Target, a NUDIX domain-containing protein: MSEVLVVAKAYAYVTRPTSESSLLLFEHPHPDKGIQVPKGGIEDGEDPREAVVRELREETGIDAHREVSFLAEDTWEHPEKQKRYRRHFFRVTVEDSRDEWVHTVTGSGSDAGDDYRCFFADPTEVRVDADMDDYLDRL

Starting minibinder: MSEEKVKKLLEKLAKEDDKSEAKYIANNAYYEGKVNMIELLKAMIAFTESQIERAKEELPENDRRRRLFLNSQERALEKLKKALEKLEKSQ

Here is the predicted structure of the unmutated complex.
Amino acid sequence: MSEVLVVAKAYAYVTRPTSESSLLLFEHPHPDKGIQVPKGGIEDGEDPREAVVRELREETGIDAHREVSFLAEDTWEHPEKQKRYRRHFFRVTVEDSRDEWVHTVTGSGSDAGDDYRCFFADPTEVRVDADMDDYLDRL
Amino acid sequence: MSEEKVKKLLEKLAKEDDKSEAKYIANNAYYEGKVNMIELLKAMIAFTESQIERAKEELPENDRRRRLFLNSQERALEKLKKALEKLEKSQ
């Protein structure tokens, strides 16, 4: 029983060239969860960069981007579970003109079918869920 | 004795300017059995506290990067403290 479960995740810090201080966020419909950035698991054999683009499309409906660049990678041992998290953070530049919309999550994850209220906001003025904002200072 | 393991880990972390590298070092020490989870959390709490103080000393009060860093790291610190408290109560 010595194997450690490794969970690989990709996170998207999505900005627009016309307002670089605004970050794409969404409200999760469950009351226990706060405001989040697009994120999700990296599938077997999937490039983390490909994963972040896929998750952005699934969770927000944005399927076009100008640029994806690496920001950070870290590891984290869950204090209560036998899990190791490997997180990959990317800056994603988009030209989406919508300031706020509702997107029904697609894909095969547990959130599929949930309605995410997506919006752009300055992360210094909005409380982003803990741990997801670890590398915003690199933007 | 447990305090000495935490101190040694923190000294290694203090040599790192990059928090992602510090996290890597700390998690490897835990994975390799050099520290337990309580010791890991104590070291990460102390490291995070030092990073917060460094940012307050080195960056202007109105600096956007300072605000983003402090927003994230003060909340991370609170989560670490809660996790430690929970583990110590279950011991």
């Amino acid at each position: 029983m010595s194997e450690v479960l490794v969970v690989a995740k990709a996170y998207a810090y999505v900005t627009r060239p016309t307002s670089e201080s605004s970050l794409l966020l969404f409200e999760h419909p469950h009351p226990d969860k706060g405001i989040q950035v697009p994120k999700g698991g990296i599938e077997d054999g999937e490039d983390p960069r490909e994963a972040v683009v896929r998750e952005l499309r699934e969770e927000t409906g944005i399927d076009a981007h100008r640029e994806v660049s690496f920001l950070a990678e870290d590891t984290w041992e869950h204090p209560e579970k036998q899990k190791r998290y490997r997180r990959h953070f990317f800056r994603v530049t988009v030209e989406d003109s919508r300031d706020e919309w509702v997107h029904t999550v697609t894909g095969s994850g547990s959130d599929a079918g949930d309605d995410y209220r997506c919006f752009f906001a300055d992360p210094t003025e909005v409380r982003v869920d803990a741990d997801m904002d670890d590398y915003l200072d690199r933007l | 004795m447990s305090e000495e393991k935490v101190k040694k880990l923190l000294e290694k972390l203090a040599k790192e300017d990059d928090k992602s590298e510090a996290k890597y070092i700390a998690n490897n020490a835990y994975y390799e059995g050099k520290v337990n989870m309580i010791e890991l959390l104590k070291a990460m709490i102390a490291f995070t506290e030092s990073q917060i103080e460094r940012a307050k000393e080195e960056l202007p009060e109105n600096d956007r990067r300072r605000r983003l860093f402090l927003n994230s790291q003060e909340r991370a610190l609170e989560k670490l403290k809660k996790a430690l408290e929970k583990l110590e109560k279950s011991q």

The site on the target included a strand running through D74, T75 and E77, the adjoining loop at P79 and E80, a patch around D122 and T124, and an acidic stretch from D131 to D137. The binder's helix 2 lay along the strand, helix 3 approached P79, and helix 4 crossed the acidic stretch. All structures and binding effects described here were computed, and experiments would be needed to confirm them. Each candidate was made from, and compared with, the best design up to that point, called the parent.

With S72A, the binder was expected to bind less tightly. S72, on helix 4, rested against the target's D133. Alanine kept that contact, but the binder's neighboring Q73 lost its hydrogen bond to the target's D134. The serine hydroxyl may have helped organize this polar patch in a way a methyl group could not. The starting design remained the parent.

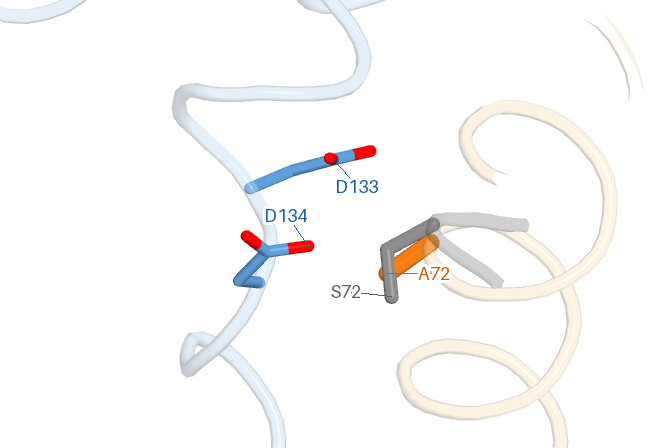
S72A beside the target's D133 and D134, with the old side chain in gray, the new one in orange and target residues in blue. In every panel, a dashed line is a polar contact in that particular model; the discussion ignores those that don't recur across predictions.

The complex between the target and the L41V+F69W variant was predicted to be far weaker than the parent's. L41, on helix 3, had only grazed the target's P79, while F69, on helix 4, lay against the target's D137. The variant could not be placed reliably, so its contacts were unknown. Tryptophan may have been too bulky, or valine, which suits helices less well than leucine, may have disturbed the fold. Neither swap was kept.

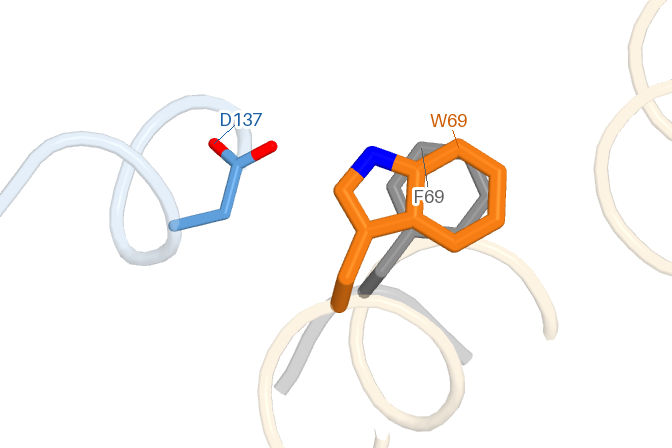
F69W near the target's D137.

For R64L, the computed binding verdict was strongly unfavorable. R64, on helix 4, had formed a salt bridge with the target's D122, donated a hydrogen bond to the backbone of S21, and leaned on S21 and T124. Leucine can make neither polar interaction, and no dependable binding arrangement emerged. Because this rejected swap came alone, it suggested that position 64 needed a polar group able to reach these partners.

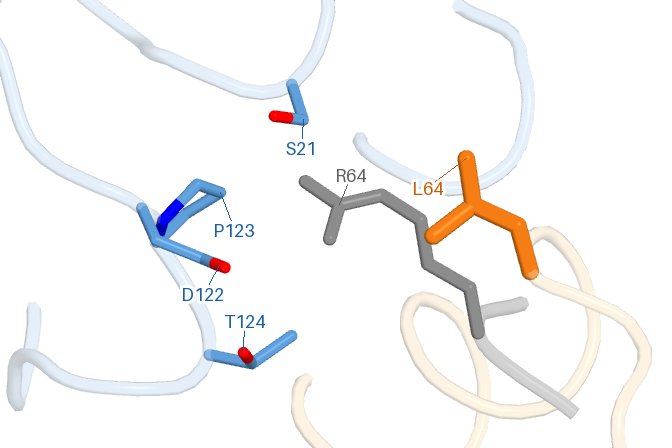
R64L among the target's S21, D122, P123 and T124.

Incorporating R67L+S72H was predicted to reduce affinity. On helix 4, leucine nearly gave up the contact that R67 had made with the target's T124. Histidine added hydrogen bonds to the target's D133, D134 and the backbone of A130. Farther away, however, the binder's N27 and Y30 no longer nestled against the target's E77, and its M37 left P79. The larger residue at 72 may have tilted the binder, though R67L could also have been responsible. The pair was dropped.

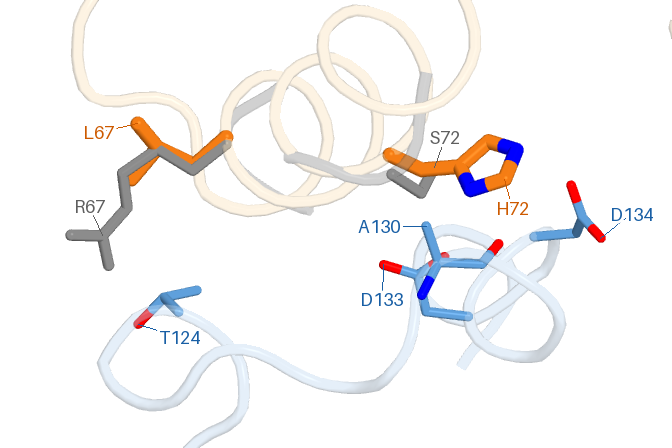
S72H and R67L with the target's T124, A130, D133 and D134.

In the N27S variant, the binder's modelled hold on the target was stronger. N27, on helix 2, had touched the target's T75, W76 and E77 and hydrogen-bonded to the backbone of T75 and E77. Serine kept only a contact with E77, while the binder's Y24 came to rest on the target's T75. A contact tally would not have explained the gain, but a smaller side chain may have let the helix settle more comfortably against the strand. This candidate became the parent.

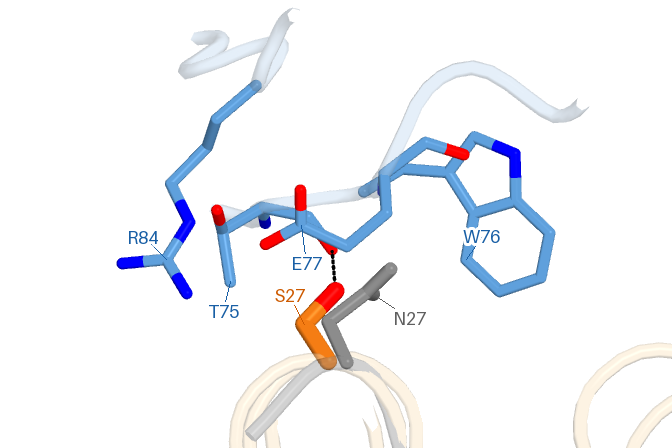
N27S facing the target's T75, W76, E77 and R84.

With M44E+R64K, the binder was expected to bind much less tightly, and its position on the target became uncertain. M44, on helix 3, had only brushed the target's W76, and glutamate put a negative charge at that greasy spot, close to an acidic surface. Lysine at 64 kept the positive charge suited to the target's D122, though with less reach and hydrogen-bonding capacity than arginine. This candidate alone could not separate the two effects, and it was discarded.

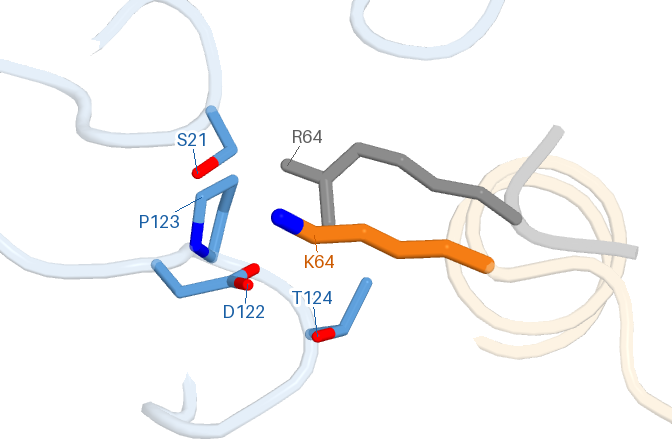
R64K, laid onto the parent's pose, with the target's S21, D122, P123 and T124.

The complex with the Y24I+Y31Q variant was predicted to be tighter than the parent's. Both swaps removed aromatic rings from helix 2. Where Y24 had touched the target's T75, isoleucine sat against D74. Glutamine kept Y31's contacts with the target's V4 and R84 and added a hydrogen bond to E77. The binder's S27 also gained a hydrogen bond to the target's T75, while its R64 slipped off T124. Slimmer side chains plausibly fitted the strand better, although neither swap could be credited alone. Both joined N27S in the new parent.

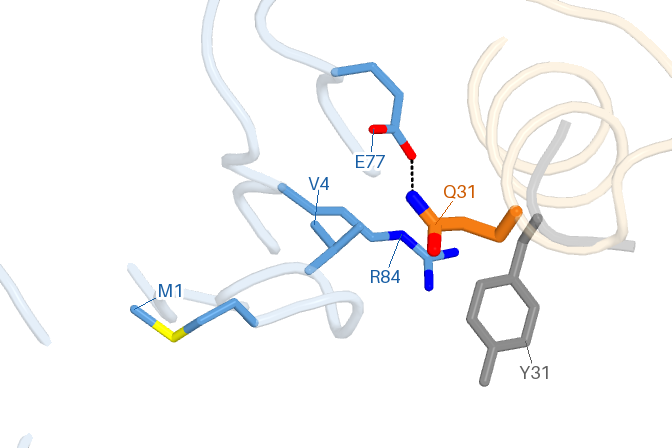
Y31Q with the target's M1, V4, E77 and R84.

For M44F, the computed verdict was neutral. M44 had no consistent partner in this parent, whereas phenylalanine reached the target's W76, as did the binder's K23 and A26. Meanwhile, the binder lost the salt bridge from K19 to the target's D137 and the hydrogen bond from S27 to T75. New nonpolar contact seemed to have been offset by lost polar bonds, and the parent was retained.

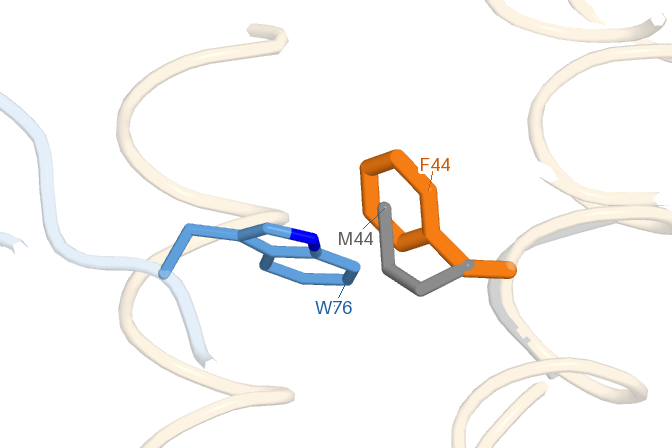
M44F next to the target's W76.

Incorporating R65K was not expected to alter affinity appreciably. Arginine and lysine at this helix 4 position both only skimmed the target's D137 and L139. A swap that preserved charge at the rim of the interface had little to change, and it was not adopted.

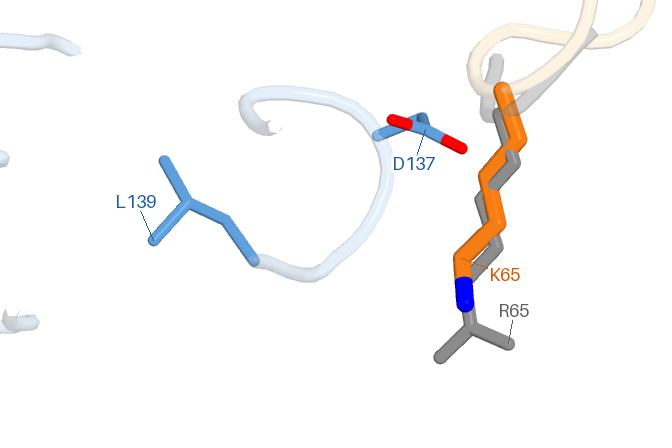
R65K near the target's D137 and L139.

In the L40K+S72E variant, the binder's predicted hold was far weaker, with no trustworthy placement on the target. L40, on helix 3, had lain against the target's E77, and S72 against D133. Glutamate at 72 would probably have been repelled by the target's D133 and D134. Lysine might seem a match for E77, but losing leucine could have loosened the binder's own helical packing. Either explanation was possible, and both swaps were rejected.

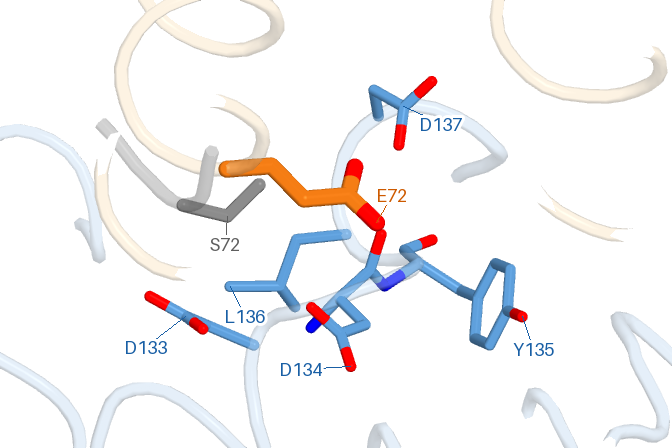
S72E, laid onto the parent's pose, beside the target's D133, D134, Y135, L136 and D137.

With Y30R+R64K, the binder was expected to bind about as tightly as the parent. On helix 2, arginine turned Y30's contact with the target's E77 into a salt bridge. K64 kept the bridge to the target's D122 but lost touch with S21. The binder's K23 also lost its bridges to the target's D74 and D134, and its S27 no longer hydrogen-bonded to T75. The parent stayed. Since lysine at 64 was tolerated here, M44E became the likelier cause of the earlier M44E+R64K loss, although Y30R might have been compensating.

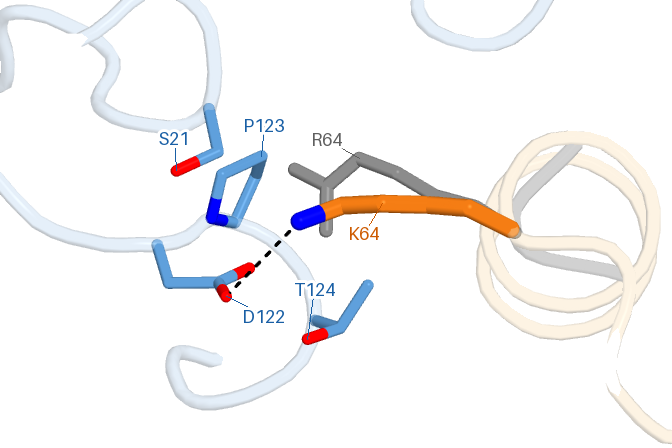
R64K with the target's S21, D122, P123 and T124.

The complex with the L68M+F69M variant was modelled as weaker than the parent's. L68, on helix 4, had nestled among the target's P123, T124, L136 and D137, and methionine reached only T124 and L136. M69 kept F69's contact with D137. The binder's S72 gained a hydrogen bond to the target's D133, but its K23 and Q73 lost their bonds to D74 and D134, respectively. Flexible methionines perhaps filled this patch less snugly than a branched chain and a ring. They were not carried forward.

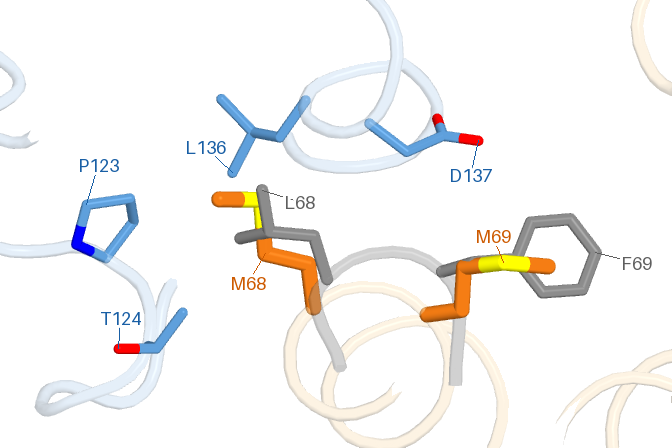
L68M and F69M against the target's P123, T124, L136 and D137.

For L40Q+R67Y, the computed verdict was strongly unfavorable, and the variant found no credible position on the target. In the parent, L40 touched the target's E77, while R67 lay along T124 and hydrogen-bonded to its backbone. A rigid tyrosine may have been unable to reproduce that bond. This was also another severe loss involving a polar replacement for L40, which hinted that its hydrophobic character mattered, though it was never changed alone. The pair was set aside.

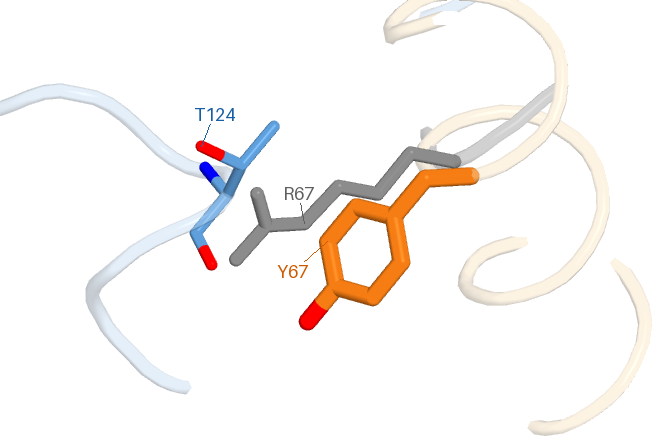
R67Y, laid onto the parent's pose, near the target's T124.

Incorporating K23Y+K86N was predicted to leave affinity about the same. K23, on helix 2, had formed salt bridges with the target's D74 and D134 while sitting near the like-charged R87. Tyrosine lay against D74, W76 and D134 instead. On helix 4, N86 gave up K86's bridge to the target's E80, and the binder's K19 lost its bridge to D137 as well. Added packing and relief from repulsion may have balanced these losses. The parent was unchanged.

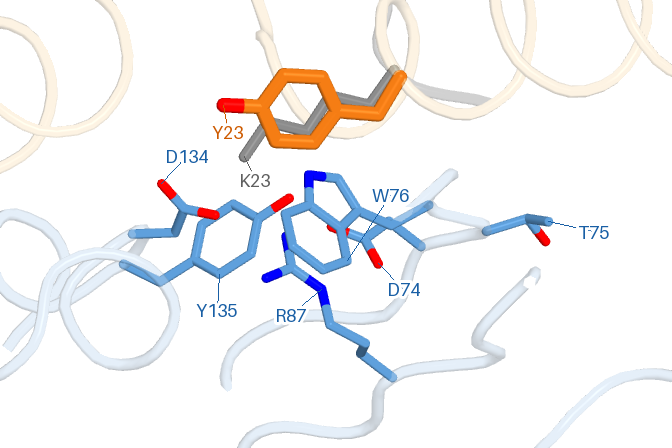
K23Y among the target's D74, T75, W76, R87, D134 and Y135.

In the K19P+R75N variant, the binder's modelled hold was essentially unchanged. Near the start of helix 2, proline gave up K19's bonds to the target's D137 and the backbone of D134, and only grazed Y135. On helix 4, R75 had bridged to the target's D133 but sat close to the positive R127. Asparagine hydrogen-bonded to both, and to the backbone of V128, while the binder's E78 gained a salt bridge to R127. Those gains may have offset the losses, which also included the bond from the binder's Q73 to the target's D134. Neither swap was adopted.

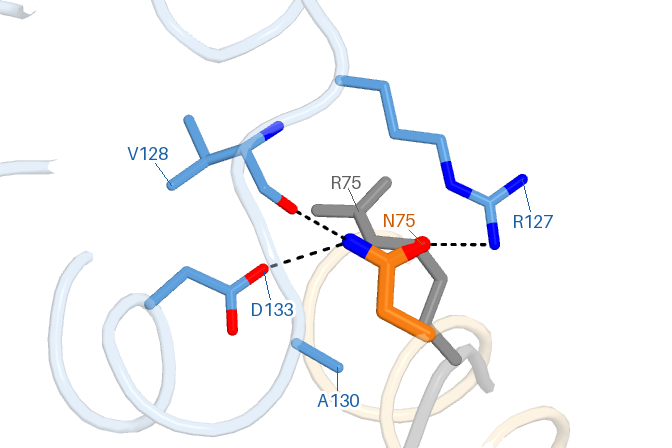
R75N with the target's R127, V128, A130 and D133.

With A76M+L87Y, the binder was expected to bind less tightly. Both helix 4 positions had made little or no contact. Methionine now reached the target's W76, and tyrosine hydrogen-bonded to the target's Q82 and the backbone of P79. However, the binder's K23, S27 and Q73 lost their bonds to the target's D74, T75 and D134, respectively. The added bulk may have shifted the binder away from its established partners, and the candidate was dropped.

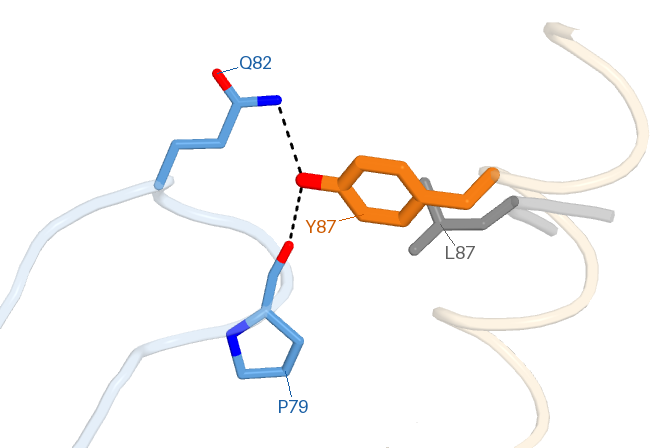
L87Y beside the target's P79 and Q82.

The complex with the R64Y+R67D variant was predicted to be weaker than the parent's. Tyrosine kept the hydrogen bond to the target's S21 backbone and replaced the D122 salt bridge with a hydrogen bond, which may be why this variant found a defined position when R64L had not. Aspartate at 67 lost the bond to the target's T124 backbone and nearly all contact there. Trading away two positive charges and adding a negative one probably suited this acidic surface poorly. The parent was kept.

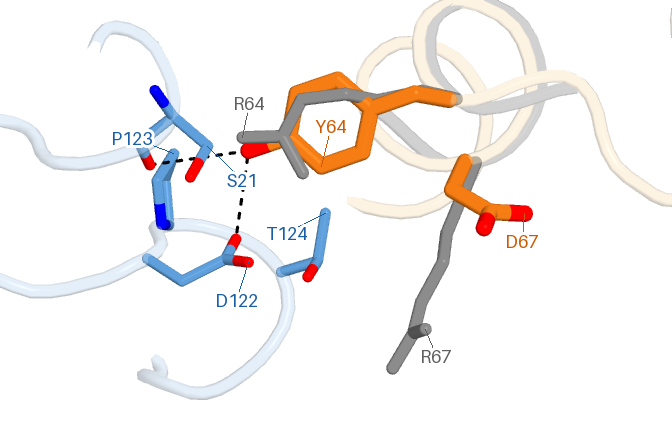
R64Y and R67D with the target's S21, D122, P123 and T124.

The best design overall carried Y24I+N27S+Y31Q and was predicted to bind far more tightly than the starting design. In its confidently modelled interface, S27 hydrogen-bonded to the target's T75, E77 and R84, and the binder's N28 also bonded to R84.

Final minibinder: MSEEKVKKLLEKLAKEDDKSEAKIIASNAYQEGKVNMIELLKAMIAFTESQIERAKEELPENDRRRRLFLNSQERALEKLKKALEKLEKSQ

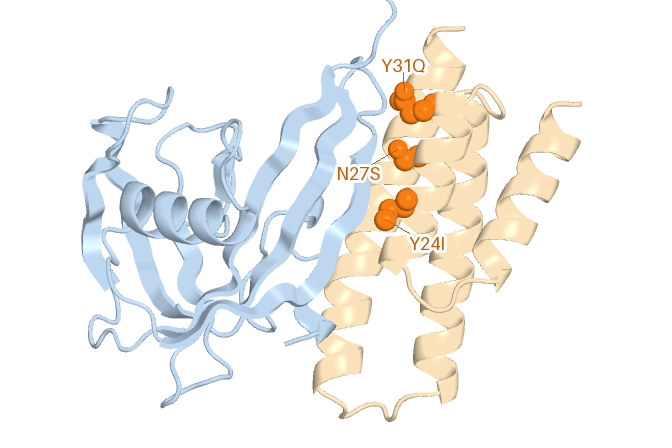
The whole final complex, with the target in pale blue, the binder in pale orange and side chains that differ from the start as orange spheres.

Against this target, the predictions favored modestly sized side chains where helix 2 met the strand from D74 to E77: a small hydroxyl at binder position 27, with isoleucine at 24 and glutamine at 31 as a pair. On helix 4, they favored a long, positive residue at 64 for the target's D122, and serine at 72 with Q73 beside the target's D133 and D134. Evidence from paired swaps also supported keeping arginine at 67 for the target's T124 backbone, leucine and phenylalanine at 68 and 69, and leucine at 40. Binder positions 19, 23, 30, 65, 75 and 86 appeared more forgiving, though most were changed only in pairs.

The predictions argued against a purely nonpolar residue at 64, and every candidate that introduced an acid, at 44, 67 or 72, fared worse. Reaching for the target's W76 with extra bulk brought no predicted gain, and new contacts repeatedly came at the cost of existing ones elsewhere in the interface.